# Minibinder mutants against an IS3/IS911 family transposase

The target is an IS3/IS911 family transposase protein from Bacillota. Its site combines a helical stretch from R89 to E105, where leucines and F97 lie among charged residues, with a smaller patch around I25.

Target sequence: MRIKGVRKNLTLEDRVEVVKHYLEISRDYSETAIKFEVSYQQVYQWVQKYNKFGVDGLIDRRGKRKAEDELTEVEKLKLNIKLLEAKNRRIELENAFLKKLNELEGV

The starting binder has 74 residues and three helices.

Starting sequence: DDDDDDDEEIIAEIAAAMVDKVLKKIAKIKSSSSDPSERRKKFEKLASDVVNEVFDNYPNPKFAELILKQLKKQ

A model of the two together, with the target as the first chain:
Amino acid sequence: MRIKGVRKNLTLEDRVEVVKHYLEISRDYSETAIKFEVSYQQVYQWVQKYNKFGVDGLIDRRGKRKAEDELTEVEKLKLNIKLLEAKNRRIELENAFLKKLNELEGV
Amino acid sequence: DDDDDDDEEIIAEIAAAMVDKVLKKIAKIKSSSSDPSERRKKFEKLASDVVNEVFDNYPNPKFAELILKQLKKQ
């Protein structure tokens, strides 16, 4: 039986996966919120904070999540690379489309 | 097992229709402007609009890759 209510205790890894899905797959806050069983506002805020501060913007430094603030710089860098690679894959596909469309104009 | 094959055939039809639409719009740009600089600006907007349409309608990168693959066969 599914546990009633909002998913509790989302880890940093969980928040990273939410942002990754938005950046690579959906570009839709509502779809992403439904998929991960979180609120629209949470997805919106996490994406905005990631855009401004990288993974540091996803780290919860309040109360019981102070352990996330103690991540090493290497661990934070690995998460930033994961999100950048997802964003880059999407951008590279967009660029490949534009290149092919330019070739079709010459036909 | 047919799901993958059906998806590829559906994507091929979508890509063919998109190529046909793009070629018709290019021909319209060529017929509506004699200034090469204006024609290039119109084409750049067309290309941007097409990319946005693909990613708005097929946001999954795997579908976009399949569409691109079919376009490259043109």
């Amino acid at each position: 039986m599914r546990i009633k209510g909002v998913r509790k205790n989302l880890t940093l890894e969980d928040r990273v996966e939410v942002v990754k899905h938005y950046l690579e797959i959906s570009r839709d806050y509502s779809e992403t919120a439904i998929k991960f069983e979180v609120s629209y506002q949470q997805v919106y805020q996490w994406v905005q904070k990631y855009n401004k501060f990288g993974v540091d913007g996803l780290i919860d430094r309040r109360g019981k999540r102070k352990a996330e603030d103690e991540l090493t710089e290497v661990e934070k860098l690995k998460l930033n690379i994961k999100l950048l690679e997802a964003k880059n894959r999407r951008i590279e596909l967009e660029n490949a489309f534009l290149k092919k469309l330019n070739e079709l104009e010459g036909v | 097992d047919d799901d993958d094959d059906d998806d590829e055939e559906i994507i091929a039809e979508i890509a063919a229709a998109m190529v046909d639409k793009v070629l018709k719009k290019i021909a319209k740009i060529k017929s509506s402007s004699s200034d090469p600089s204006e024609r290039r600006k119109k084409f750049e907007k067309l290309a941007s609009d097409v990319v946005n349409e693909v990613f708005d309608n097929y946001p999954n990168p795997k579908f976009a890759e399949l569409i691109l693959k079919q376009l490259k066969k043109q």

Binder helix 2 lies along target R90 to E105, helix 3 covers R89, L93, A96 and F97, and helix 1 touches E105. All structures and outcomes here are computed predictions, untested by experiment.

Each mutant is built on and compared with the template, the best design so far. Changed positions always belong to the binder.

## I to V at position 26, F to Y at position 43

This mutant is predicted to bind more strongly than the starting design. In helix 1, the smaller V26 trades target E105 for L104. In helix 2, Y43 gives up target N102 but keeps L101 and E105, and its hydroxyl hydrogen-bonds to E105. The pose shifts, and binder R39 forms a salt bridge with the same glutamate. Both changes carry forward.

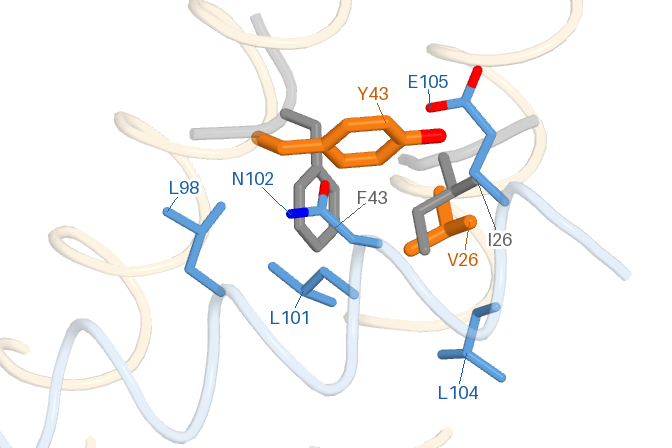
Positions 26 (I to V) and 43 (F to Y) near target L101, L104 and E105, the old binder overlaid on the new pose, with old side chains gray, new ones orange and target residues blue. These views use one predicted model apiece and draw its polar contacts as dashes; only those that persist from model to model count as bonds in the text.

## R to W at position 39, E to L at position 44

A drop: modelled binding is far worse, and no reliable pose emerges. In the template's helix 2, R39 pairs with target E105 and E44 touches L98. Tryptophan cannot supply the positive charge, which may explain part of the loss.

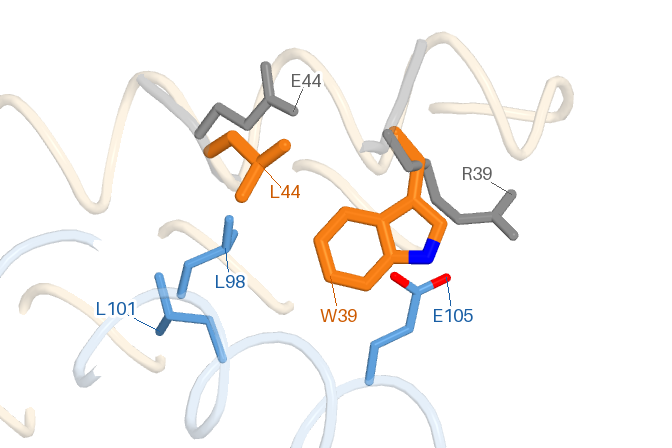
Positions 39 (R to W) and 44 (E to L) overlaid on the template pose near target L98 and E105.

## D to L at position 3, A to K at position 12, A to P at position 64

When these changes enter the template, predicted binding weakens sharply and the binder's placement becomes uncertain. Positions 3 and 12 in helix 1 have no persistent target contact beforehand, while A64 in helix 3 rests on target L93. The contacts do not reveal which change is responsible.

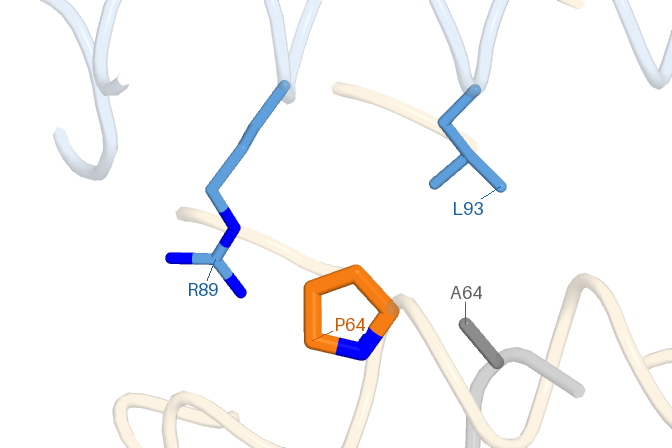
Position 64 (A to P) near target R89 and L93.

## V to I at position 50, N to T at position 52

Predicted binding goes up with this helix 2 pair. V50 touches only target F97, whereas I50, one carbon larger, also reaches L101 and plausibly covers the hydrophobic surface better. T52 keeps the hydrogen bond that asparagine makes to target R90. The mutant becomes the template.

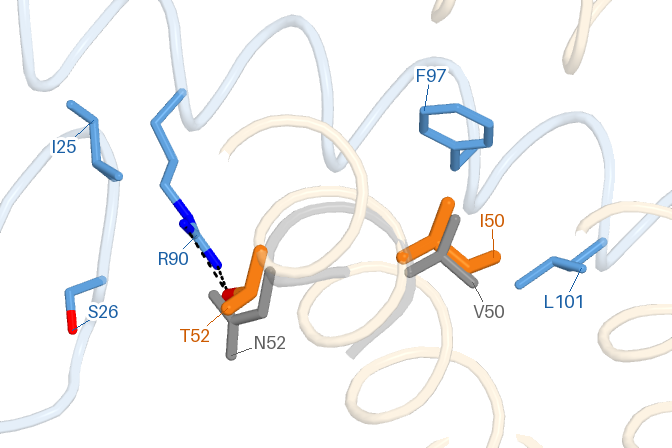
Positions 50 (V to I) and 52 (N to T) near target R90, F97 and L101.

## A to P at position 64, K to E at position 69, L to F at position 71

These helix 3 changes render the modelled binder stickier toward the target. P64 settles against target L93, which alanine only grazes, and F71 offers a broader, aromatic surface to the same F97 and K100 that leucine touches. Position 69 stays out of steady contact. Binder K30 also gains a hydrogen bond to the target E105 backbone.

All three carry forward. Proline at 64 also appears in the earlier losing mutant, so its effect seems to depend on context.

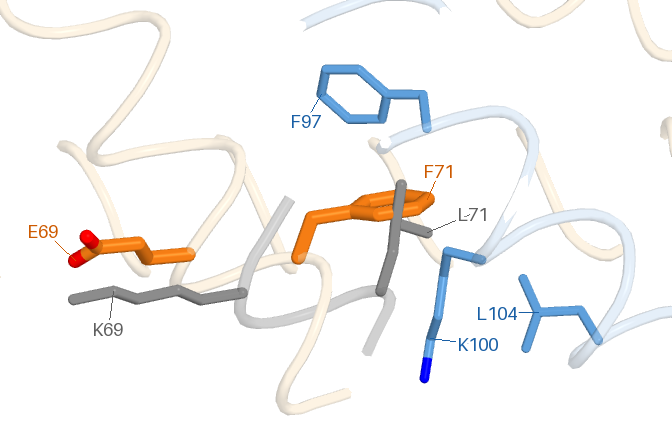
Positions 69 (K to E) and 71 (L to F) with target F97 and K100, the old binder overlaid on the new pose.

## E to R at position 44, L to Y at position 68

As a result of these changes, computed affinity decreases. R44 exchanges contact with target L98 for a hydrogen bond to N95. In helix 3, Y68 retains target A96 and F97 but loses L93, as does binder E65. The ring may fit this patch less well than leucine.

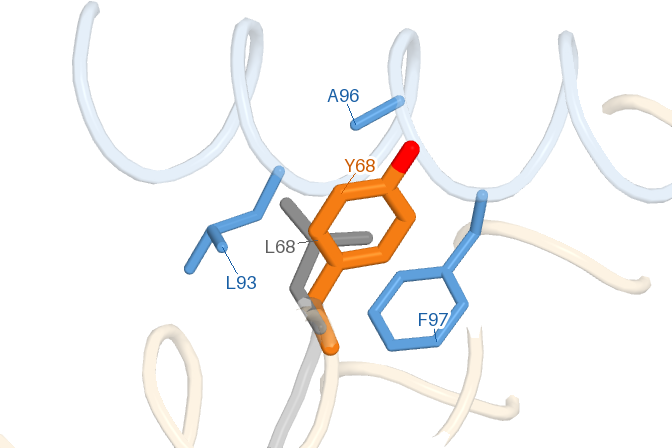
Position 68 (L to Y) near target L93, A96 and F97.

## K to Q at position 62, P to V at position 64

This variant is a weaker predicted binder than the template. Position 62 has no lasting target contact either way, and V64 still meets target L93. However, binder F55 loses target R89, and binder E65 loses L93. Proline may help position the start of helix 3 in this template.

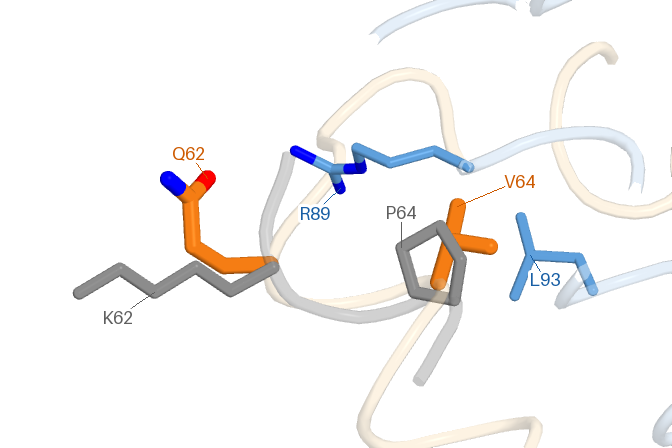
Positions 62 (K to Q) and 64 (P to V) with target R89 and L93.

## A to L at position 47, F to Y at position 71

Another drop: expected binding is much worse, with no dependable pose. Template A47 in helix 2 sits against target F97 and L98, where leucine may be too large. Tyrosine at 71 adds a polar hydroxyl to a ring that lies on target F97 and K100. Either could be costly.

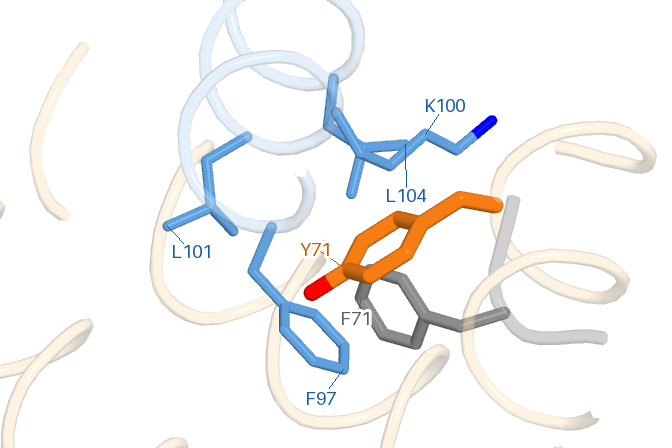
Position 71 (F to Y) overlaid on the template pose near target F97 and K100.

## A to I at position 47, T to M at position 52, E to V at position 65

With these changes introduced, predicted binding is greatly weakened and the pose is unresolved. Position 47 again grows beside target F97 and L98. Methionine cannot replace the T52 hydrogen bond to target R90, nor valine the salt bridge from E65 in helix 3 to target R89.

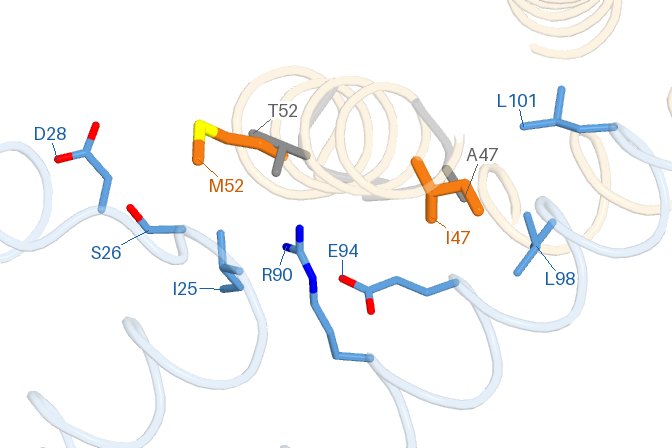
Positions 47 (A to I) and 52 (T to M) overlaid on the template pose near target S26, R90 and L98.

## I to V at position 50, L to M at position 68

Modelled binding goes down steeply. V50 keeps target F97 but loses L101, undoing the earlier gain and supporting the case for isoleucine's extra reach. M68 holds target L93 and F97 but lets go of A96. Binder P64 and E65 also lose L93.

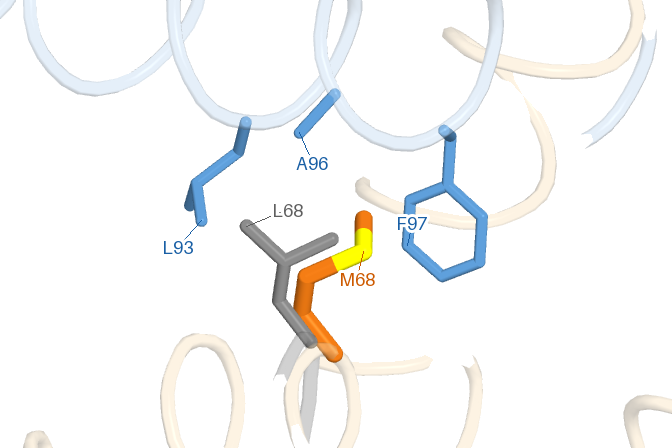
Position 68 (L to M) near target L93, A96 and F97.

## A to K at position 12, F to M at position 55

This pair makes the binder stickier in the prediction. K12, like alanine, has no steady target contact. Late in helix 2, M55 retains target E24, I25 and R89 while giving up L93. Binder D56 now touches target I25, though it also approaches the like-charged E31. Flexible methionine may suit the junction between the target's two patches. Both changes join the template.

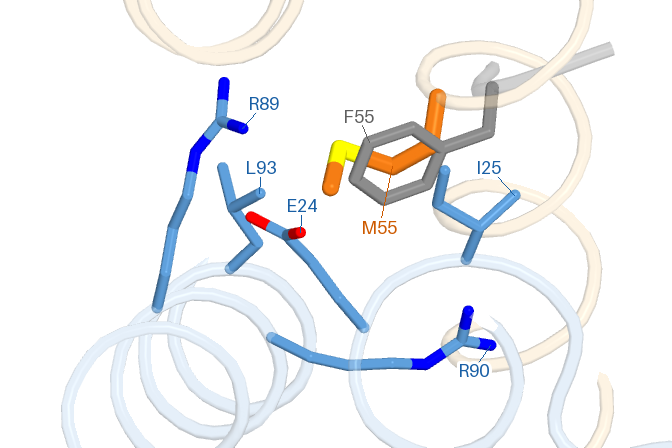
Position 55 (F to M) near target E24, I25, R89 and L93.

## R to L at position 40, M to I at position 55, E to W at position 65

Predicted affinity decreases substantially. L40 only brushes target L98 and N102, where arginine has no steady contact. The branched I55 keeps target I25 but loses E24 and R89. W65 lies against target E92 and L93 without the R89 salt bridge, and binder P61 loses its backbone hydrogen bond to R89. Releasing that arginine is a likely cost.

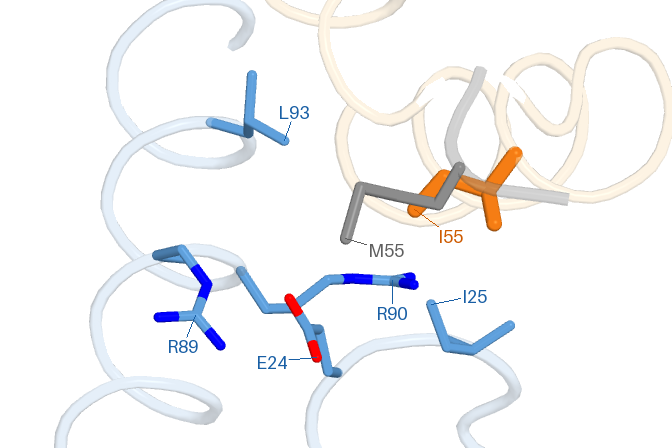
Position 55 (M to I) near target E24, I25 and R89.

## V to I at position 26, L to E at position 46, S to R at position 48

This mutant is predicted to bind far more weakly than the template. I26 adds target L101 and L104 to valine's E105 contact, but helix 2 suffers. The charged E46 leaves target L101, and R48 merely rests on E94, where serine hydrogen-bonds to both R90 and E94. These losses probably outweigh the added packing.

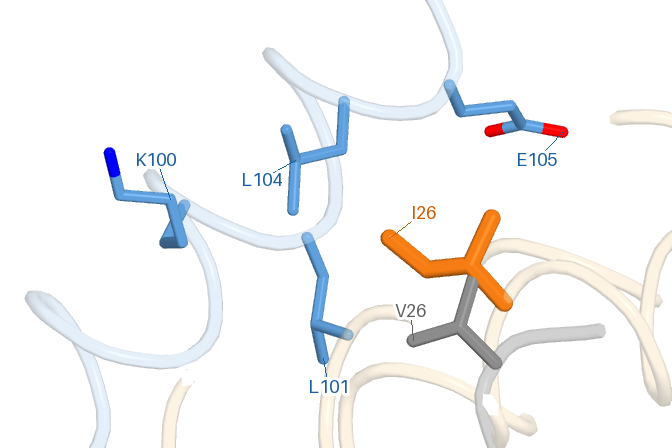
Position 26 (V to I) near target L101, L104 and E105.

## V to F at position 51, P to A at position 64, F to K at position 71

A drop: computed binding is far worse, and the binder finds no convincing placement. Template V51 nestles among target R90, L93, E94 and F97, probably leaving little room for a ring. Lysine at 71 removes aromatic packing and brings positive charge near target K100. The proline at 64 only grazes the target beforehand.

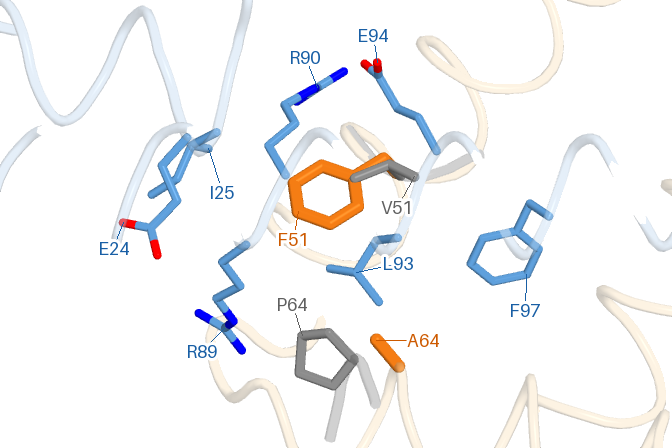
Positions 51 (V to F) and 64 (P to A) overlaid on the template pose near target R89, L93, E94 and F97.

## V to R at position 26, K to E at position 72

When this pair is introduced, expected binding weakens greatly. R26 gains a salt bridge with target E105, a hydrogen bond to the L104 backbone and packing on L101 and L104. Yet binder M18 loses target F97, L23 loses L104, and K30 loses its bond to E105. In helix 3, E72 loses the backbone hydrogen bond that K72 makes to target K100. Arginine's new contacts may come at its neighbours' expense.

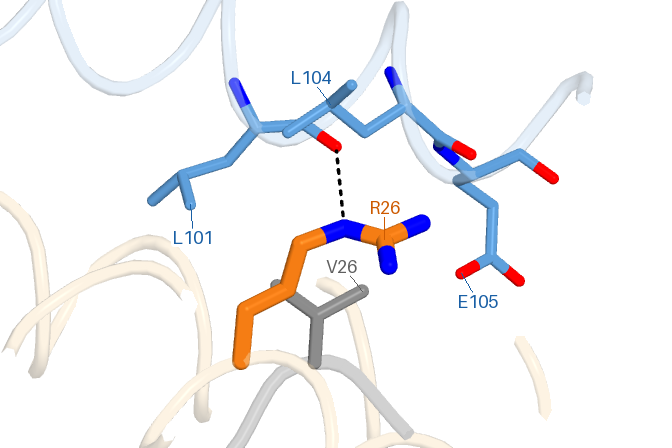
Position 26 (V to R) near target L101, L104 and E105.

## Y to F at position 43, L to I at position 68, Q to A at position 74

Predicted binding goes down sharply. F43 still touches target E105 but has no hydroxyl to bond with it, and binder I50 loses target L101. I68 keeps leucine's partners, and terminal position 74 only skims target K100 either way. The missing hydroxyl is the most visible suspect.

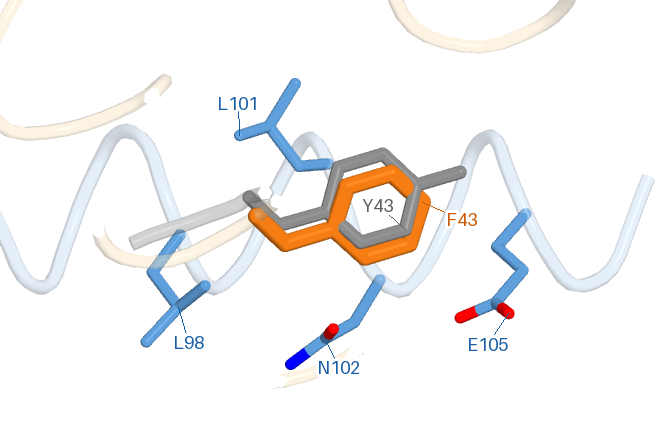
Position 43 (Y to F) near target L101 and E105.

## D to L at position 56, K to Q at position 72

These changes leave the modelled binder stickier. Late in helix 2, D56 touches target I25 but sits near the negative E31. Leucine removes that likely repulsion and lies across I25, S26 and E31. Binder T52 gains a hydrogen bond to the target S26 backbone, and Q72 preserves the backbone bond to target K100. This mutant is the new template.

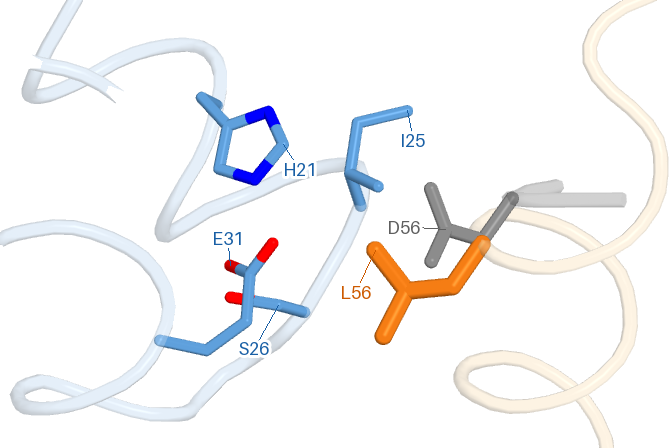
Position 56 (D to L) near target I25, S26 and E31.

## K to H at position 30, Q to Y at position 72

Computed affinity falls a long way. In helix 1, H30 still hydrogen-bonds to target E105, but no longer to its backbone as lysine does. Y72 keeps its backbone bond to target K100 and adds packing there. These modest differences do not explain so large a loss.

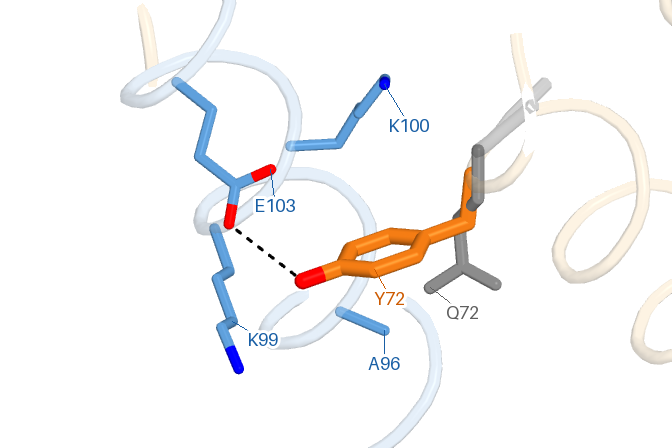
Position 72 (Q to Y) near target A96, K99 and K100.

## E to F at position 65, Q to K at position 72

This variant is a weaker predicted binder than the template. K72 keeps the backbone bond to target K100. F65 retains target L93 but cannot form the R89 salt bridge, and binder M55 and P61 also lose R89. Every replacement tried for E65 accompanies a loss, suggesting that its charge matters.

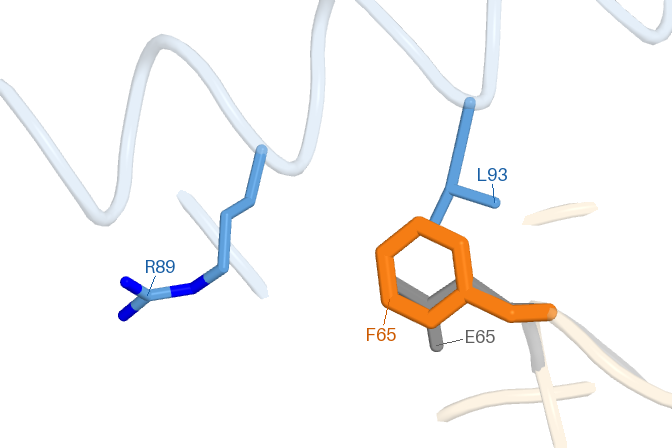
Position 65 (E to F) near target R89 and L93.

## The resulting design

The best design is the template that gains L56 and Q72. It is predicted to bind far better than the start, with a confidently modelled interface.

Final sequence: DDDDDDDEEIIKEIAAAMVDKVLKKVAKIKSSSSDPSERRKKYEKLASDIVTEVMLNYPNPKFPELILEQFQKQ

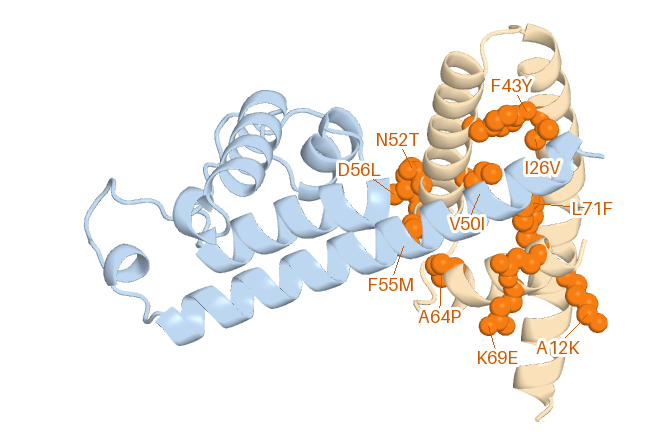
The whole final complex, with the target pale blue, the binder pale orange and side chains that differ from the start as orange spheres.

## What the predictions favor

Every mutant combines changes, so individual preferences remain inferences. The predictions favor a closely fitted hydrophobic centre around target F97, formed by binder M18, A47, I50, V51, L68 and F71, with L46 and I50 covering target L101. Positions 47 and 51 appear to need small side chains, 50 isoleucine's reach, 68 leucine and 71 a nonpolar ring.

Polar anchors surround this centre. Binder K30, R39 and Y43 offer positive charge or hydrogen bonds to target E105, with a compact V26 alongside. Small hydroxyl side chains at binder 48 and 52 hold target R90, and an acid at 65 pairs with R89. At the target's I25 patch, flexible M55 and uncharged L56 are favored.

The predictions argue against extra bulk at 47 or 51, charge at 46 or 71, an acid facing target E31, and trading polar anchors for hydrophobic side chains.